Q: An arginine stands out among the many hydrophobic side chains of this mostly helical site. The target is a condensin complex subunit 1 C-terminal domain-containing protein from Mesangiospermae, possibly just one domain of it.

Target sequence: MLFLIVFLGFLQDSEKSAVHAIMGMLSSSIKAWHCAAAELIGRLIINPDNESFLVPVISQIYRRLVDLLSVPAFDAQAAAVSALYNVSEVNMDCRLKLASERWAVDRLLKIVKAPHPVSEVCRKAAVILESLVSEPQNRMHLLVHENNFAEILTSEG

The starting minibinder, 91 residues long and our initial reference: SMNEESEEAKFRRALSLDHIQRARPRLKVVNDKFMSGELSPEEAAEEVAKVAKEEGLDLEGLKAKIREDKKKETDPDVLELLNRTLELLSQ

Structure prediction before any mutation:
Amino acid sequence: MLFLIVFLGFLQDSEKSAVHAIMGMLSSSIKAWHCAAAELIGRLIINPDNESFLVPVISQIYRRLVDLLSVPAFDAQAAAVSALYNVSEVNMDCRLKLASERWAVDRLLKIVKAPHPVSEVCRKAAVILESLVSEPQNRMHLLVHENNFAEILTSEG
Amino acid sequence: SMNEESEEAKFRRALSLDHIQRARPRLKVVNDKFMSGELSPEEAAEEVAKVAKEEGLDLEGLKAKIREDKKKETDPDVLELLNRTLELLSQ
């Protein structure tokens, strides 16, 4: 038990330190790092062992990924879409939180409705939105976008 | 400014996450075998040091954590594990 606490403590401290650095990269004035940070976050989120140390910062993560959806850099937008795609695959709570994040649905819809130079980005954004709609608790929040969802779903067939 | 972590160091620390994620399950196995008695303190220390080096963990950070925690430790088998691990990480 005590020995497990030593190794667990070291791993937890190291993981917290790495997450703090990733959040710093997302806030950095060095825009090239936004893409790398989004990619790292996307890998973190799919591993359930990371949930306990991600929970305290998850709202900040969502906010910053959603901010990246609207930056001019297409590769940063694509990295954010890929990370949010991973978020939407985790569980119901992640889908509920993402749907309630300010601007998230609006910015994903904008990406779906326009050509994107990075491959797969529009398709992934559409899958994220479809995932969010599949949650009954999200439906009231999504009603404001009803026409846009109808267009997306009918074009997919 | 000398007290602030450089942007490059922050980037490298963020990238270390892959190393941590690969090491975690391996260290869990060693820990569980030590706690069950399957590995002696010496055998467990050898495995811990092997995992830490192979996966590229922060060896100085691990040594610092061990030095801190051993001050409070009273179990002779755990102390042997911690002391031997420190020796192996310093080679």
């Amino acid at each position: 038990m005590l020995f497990l606490i030593v190794f667990l403590g070291f791993l937890q401290d190291s993981e917290k330190s790495a997450v703090h650095a990733i959040m710093g990269m997302l806030s950095s004035s060095i825009k090239a790092w936004h893409c790398a940070a989004a990619e790292l976050i996307g890998r973190l989120i799919i591993n359930p062992d990371n949930e306990s140390f991600l929970v305290p910062v998850i709202s900040q993560i969502y906010r910053r990924l959603v901010d990246l959806l609207s930056v001019p850099a297409f590769d940063a937008q694509a990295a954010a879409v890929s990370a949010l795609y991973n978020v939407s695959e985790v569980n119901m709570d992640c889908r509920l939180k993402l749907a309630s994040e300010r601007w998230a649905v609006d910015r994903l819809l904008k990406i779906v409705k326009a050509p994107h130079p990075v491959s797969e980005v529009c398709r992934k954004a559409a899958v994220i939105l479809e995932s969010l709609v599949s949650e009954p608790q999200n439906r009231m929040h999504l009603l404001v976008h009803e026409n846009n969802f109808a267009e997306i779903l009918t074009s997919e067939g | 400014s000398m007290n602030e972590e450089s942007e490059e160091a922050k980037f490298r620390r963020a990238l270390s996450l892959d190393h941590i994620q690969r090491a975690r399950p391996r260290l869990k196995v060693v820990n569980d075998k030590f706690m069950s008695g399957e590995l002696s303190p010496e055998e467990a220390a050898e495995e811990v040091a092997k995992v830490a080096k192979e996966e590229g963990l922060d060896l100085e950070g691990l040594k610092a954590k061990i030095r801190e925690d051993k001050k409070k430790e009273t179990d002779p088998d755990v102390l042997e594990l911690l002391n031997r691990t420190l020796e192996l990480l310093s080679q």

How should we read the replacements made in this binder?

A: Each step is compared with the reference, the best design so far. All structures and outcomes come from a structural model, so they are plausible but unverified predictions.

Q: What does p.Phe11Met do? In the binder's first helix, Phe11 packs against target Met25 and Trp33.

A: It is predicted to be harmless, with no real gain, so the reference stays. Methionine keeps both contacts, suggesting that a flexible hydrophobic chain can substitute for the ring.

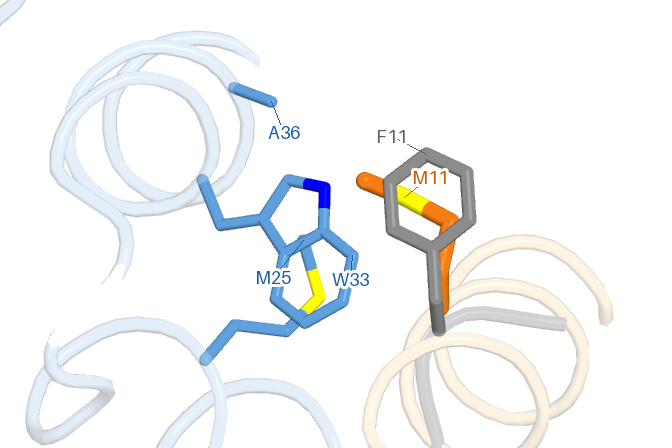
The p.Phe11Met replacement near target Met25, Trp33 and Ala36, with the old side chain gray, the new one orange and target residues blue. In every panel, a dashed line is a polar contact in that particular model; only those that persist from model to model count as bonds in the text.

Q: What about p.Leu17Ala, p.Leu62Glu and p.Asp69Asn together? Leu17 touches target Glu15, Ala18 and Leu44; in the third helix, Leu62 touches target Phe10 and Asp69 target Val6.

A: Predicted binding is greatly reduced, and no reliable pose emerges. Shrinking one leucine and charging another could both spoil hydrophobic packing, but their effects cannot be separated.

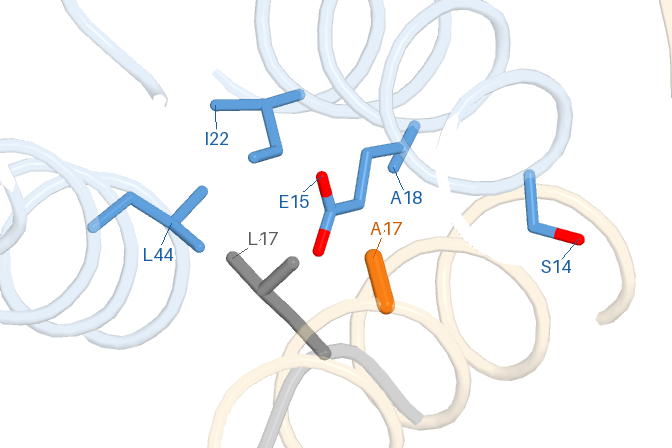
The p.Leu17Ala replacement near target Glu15, Ala18 and Leu44.

Q: And p.Asp18Glu, p.Leu27Arg and p.Ala44Asn? Asp18 forms a salt bridge with target Arg43, Leu27 touches target Leu11, and Ala44, in the second helix, has no steady partner.

A: The combination is predicted to be helpful and becomes the reference. Glu18 keeps the bridge and reaches target Leu44, Arg27 lies along target Phe7, Leu8 and Leu11, and Asn44 grazes target Leu4. Binder Arg24 gains a bridge to target Asp49, while binder Asn31 loses its contacts. Longer side chains may cover more hydrophobic surface, though no replacement can be credited alone.

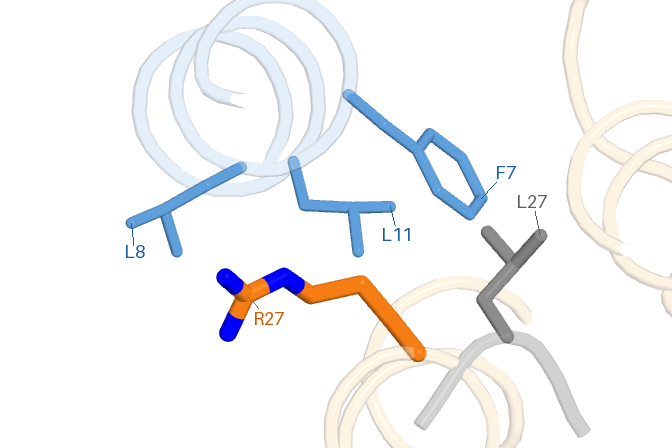
The p.Leu27Arg replacement near target Phe7, Leu8 and Leu11.

Q: Gln21 hydrogen-bonds to target Asn50. How does p.Gln21Ser fare?

A: The predicted effect is strongly negative. Serine keeps that bond, but binder Arg24 loses its bridge to target Asp49. Perhaps a shorter side chain holds this polar patch less well.

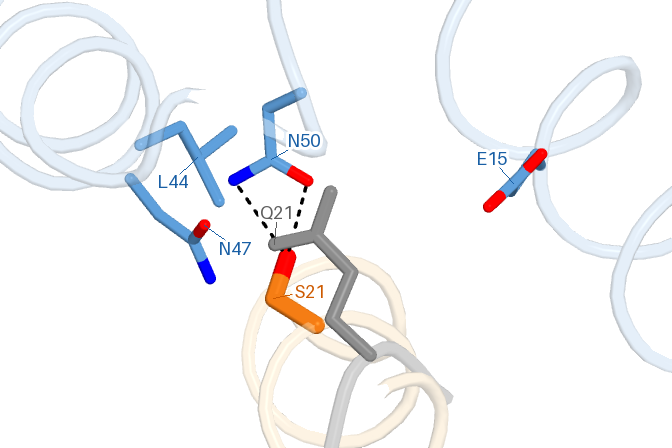
The p.Gln21Ser replacement near target Glu15, Asn47 and Asn50.

Q: What happens with p.Asn3Ser, at a loop residue with no steady target contact?

A: This design is predicted to bind better and becomes the reference. Ser3 has no steady partner either, so its contacts don't explain the gain. Elsewhere, binder Phe11 reaches target Leu40, and the bridge from binder Arg24 to target Asp49 disappears, so that bridge seems dispensable.

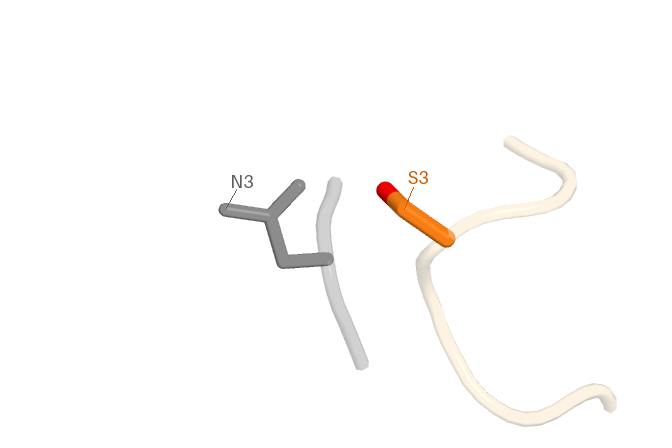
The p.Asn3Ser replacement, with the old binder laid onto the new pose and no target residue close enough to draw.

Q: What of p.Lys10Tyr, p.Ser16Ala and p.Glu18Arg? Lys10 touches target Ala21, Ser16 brushes target Ala18, and Glu18 meets target Arg43 and Leu44.

A: They are predicted to be very damaging, leaving the pose uncertain. Arg18 would face target Arg43 with a like charge, a plausible cause that this step doesn't isolate.

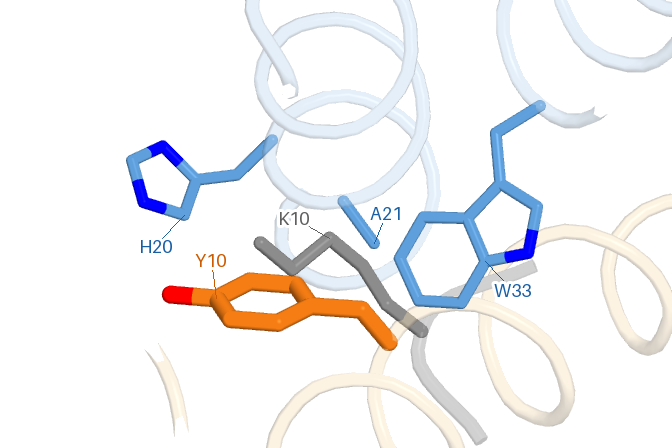
The p.Lys10Tyr replacement near target His20, Ala21 and Trp33.

Q: How about p.Ala14Arg, p.Ala52Ser and p.Asp69Tyr? Ala14 rests on target Ile22, Ala52 grazes target Phe7, and Asp69 touches target Val6.

A: This variant is predicted to bind much worse, with no dependable pose. Arginine may be too large for alanine's space, although the other replacements could contribute.

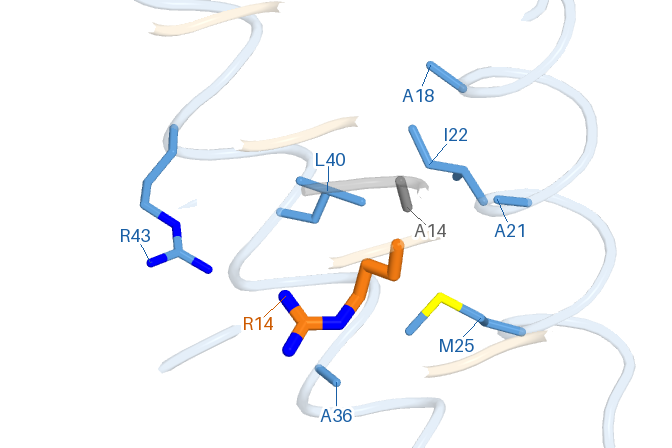
The p.Ala14Arg replacement near target Ala21, Ile22 and Leu40.

Q: Arg27 lies along target Phe7, Leu8 and Leu11. What does p.Arg27Phe do?

A: It is predicted to be very harmful. The ring keeps target Phe7 and Leu11 but misses Leu8. Packing shifts elsewhere too, as binder Phe34 leaves target Leu4 and binder Val51 leaves target Phe7. Arginine's long, flexible stem probably follows this surface better than a rigid ring.

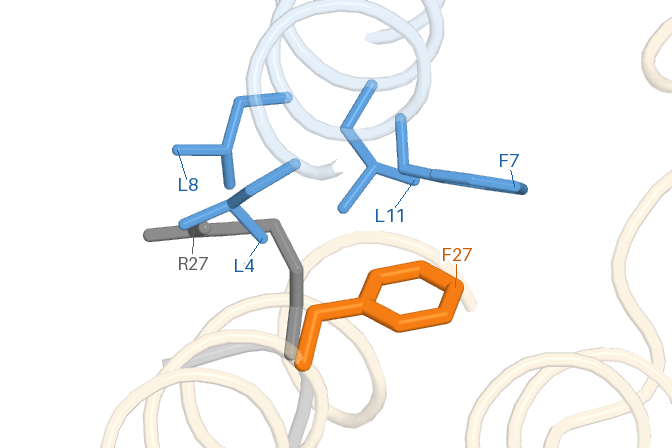
The p.Arg27Phe replacement near target Phe7, Leu8 and Leu11.

Q: In the current reference, Gln21 hydrogen-bonds to target Asn47 and Asn50. What about p.Gln21Asn?

A: Predicted binding is sharply reduced. Asparagine keeps the bond to target Asn50 but loses Asn47, and binder Phe11 and Leu17 shed some packing. Together with the serine result, this suggests that glutamine's length matters.

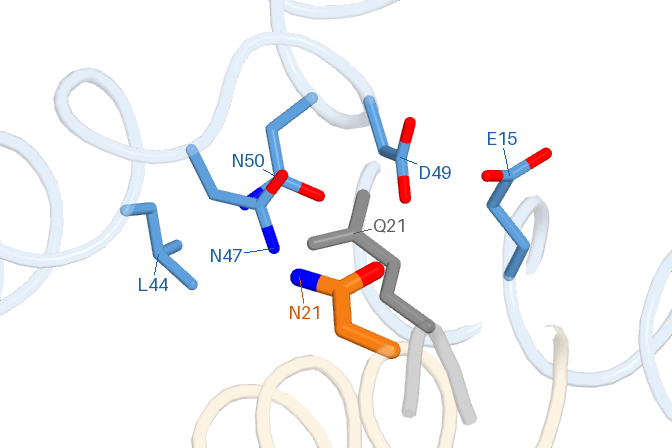
The p.Gln21Asn replacement near target Asn47, Asp49 and Asn50.

Q: And p.Phe34Met, p.Ala45Trp and p.Leu81Trp? Phe34 touches target Leu4, Ala45 skims target Phe3, and Leu81, in the fourth helix, packs against that same ring.

A: The predicted effect is heavily negative, and the binder cannot be placed reliably. The tryptophans may crowd target Phe3 or the binder's own core.

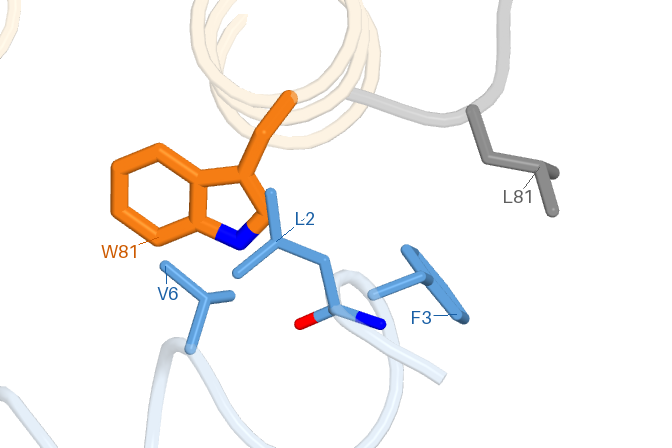
The p.Leu81Trp replacement near target Leu2, Phe3 and Val6, with the variant laid onto the earlier design's pose.

Q: What follows from p.Ala14Val, p.Glu18Ala and p.Phe34Trp? The old residues meet, respectively, target Ile22, target Arg43 and Leu44, and target Leu4.

A: The set is predicted to be highly damaging, with no trustworthy pose. Alanine cannot form the salt bridge, and the other positions gain bulk; any of these might be responsible.

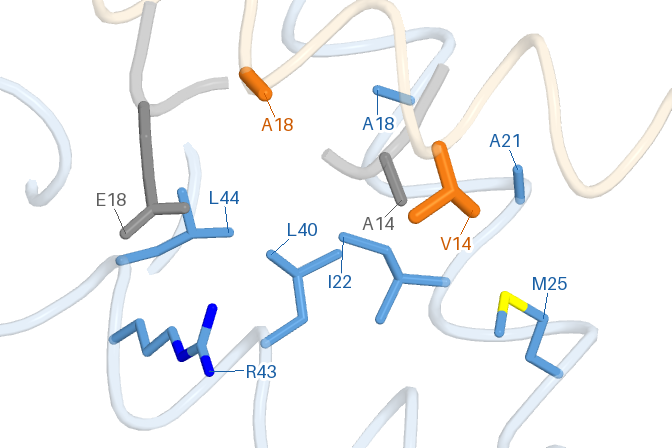
The p.Ala14Val and p.Glu18Ala replacements near target Ile22, Arg43 and Leu44.

Q: What about p.Leu17Lys, p.Ala23Phe and p.Val51Ala? Leu17 now nestles among target Glu15, Ala18, Val19, Ile22, Leu44 and Phe53. Ala23 brushes target Leu11, and Val51 touches target Phe7.

A: The design is predicted to bind far worse, and its pose is unresolved. Burying lysine's charge in a mostly hydrophobic pocket is probably costly, though it isn't tested alone.

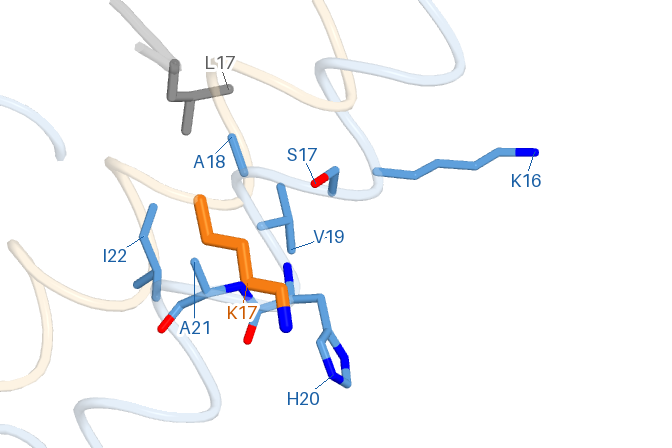
The p.Leu17Lys replacement near target Ala18, Val19 and Ile22, with the variant laid onto the earlier design's pose.

Q: How does p.Ala14Ile fare, where alanine rests on target Ile22?

A: It is predicted to be severely harmful, leaving no credible pose. The helices probably approach too closely for anything larger, which also fits the variants carrying arginine or valine here.

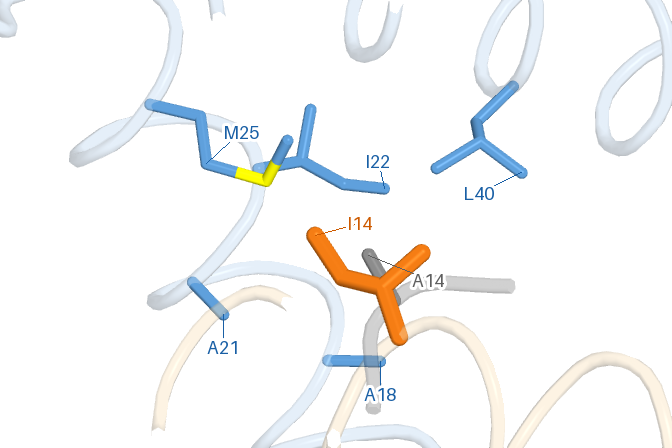
The p.Ala14Ile replacement near target Ala18, Ala21 and Ile22.

Q: And p.Arg13His, p.Ser16Phe and p.Ala45Leu? Arg13 hydrogen-bonds to target Ser17, including its backbone, and touches target Ala21. Ser16 and Ala45 graze target Ala18 and Phe3, respectively.

A: Predicted binding is greatly reduced, with no clear placement. Histidine may fall short of arginine's hydrogen bonds, or the added bulk elsewhere may interfere.

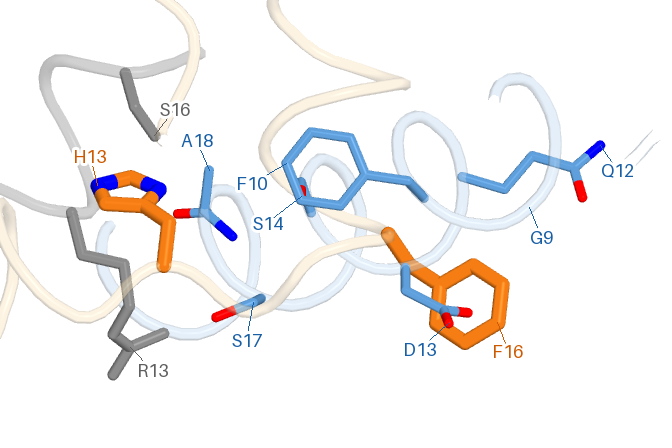
The p.Arg13His and p.Ser16Phe replacements near target Ser14, Ser17 and Ala18, with the variant laid onto the earlier design's pose.

Q: Leu81 packs against target Phe3. What does p.Leu81Phe do?

A: The predicted effect is strongly negative, and the pose becomes uncertain. As with the tryptophan variant, an aromatic ring may not fit leucine's space.

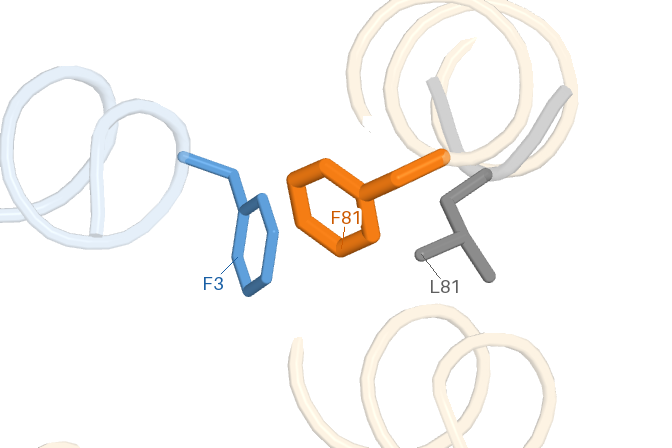
The p.Leu81Phe replacement near target Phe3.

Q: What about p.Leu17Tyr, in the pocket that includes target Ala18, Leu44 and Phe53?

A: It is predicted to be very damaging, with no reliable pose. Considering the alanine and lysine variants too, the pocket seems to favor a medium-sized hydrophobic side chain.

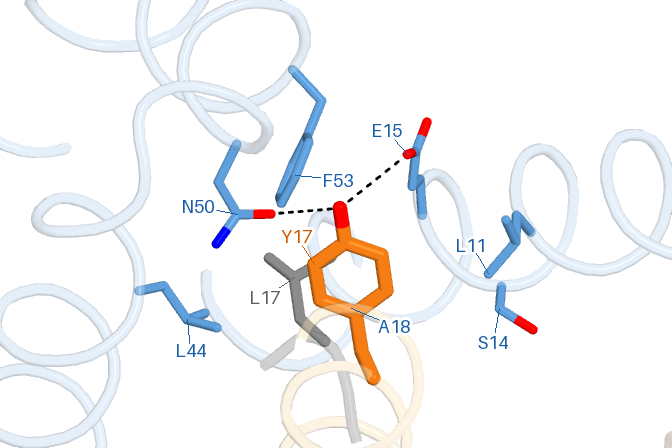
The p.Leu17Tyr replacement near target Ala18, Leu44 and Phe53.

Q: Ser16 only brushes target Ala18. What happens with p.Ser16Trp?

A: This design is predicted to bind much worse and lacks a dependable pose. Light contact apparently needn't mean spare room. That may also apply to the phenylalanine variant, whereas the alanine variant's loss could come from its accompanying replacements.

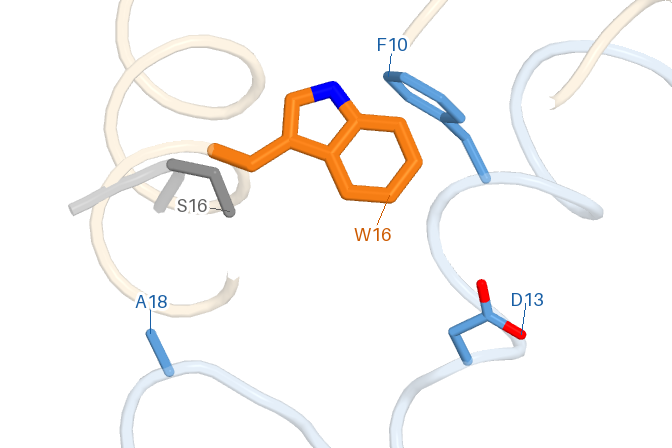
The p.Ser16Trp replacement near target Phe10, Asp13 and Ala18.

Q: Which design is best overall?

A: The one carrying p.Asn3Ser, p.Asp18Glu, p.Leu27Arg and p.Ala44Asn. It is predicted to bind far better than the start, with a confidently modelled interface.

Its sequence: SMSEESEEAKFRRALSLEHIQRARPRRKVVNDKFMSGELSPEENAEEVAKVAKEEGLDLEGLKAKIREDKKKETDPDVLELLNRTLELLSQ

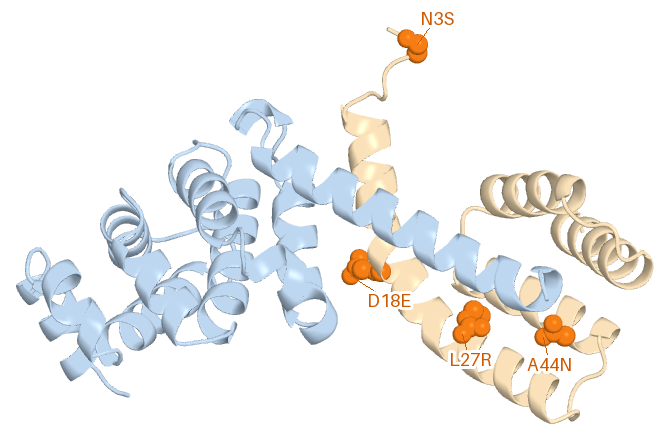
The whole final complex, with the target pale blue, the binder pale orange and side chains that differ from the start as orange spheres.

Q: What does this target want from a binder?

A: The predictions favor a closely fitted first helix. It carries phenylalanine or methionine at 11 against target Met25, alanine at 14 against target Ile22, and leucine at 17 in the pocket by target Leu44 and Phe53. They also favor glutamine at 21, reaching target Asn47 and Asn50, and arginine over phenylalanine at 27, along target Phe7, Leu8 and Leu11.

Binder Glu18 pairs with target Arg43 and binder Arg13 with target Ser17, though neither was changed alone. Beyond that helix, binder Val48, Val51, Leu57 and Leu62 cover target Phe7, while binder Leu81 meets target Phe3.

The predictions argue against extra bulk at 14 and 16, aromatic rings at 17, 27 and 81, and shorter side chains at 21. More tentatively, they discourage burying a charge at 17 or removing the negative charge at 18.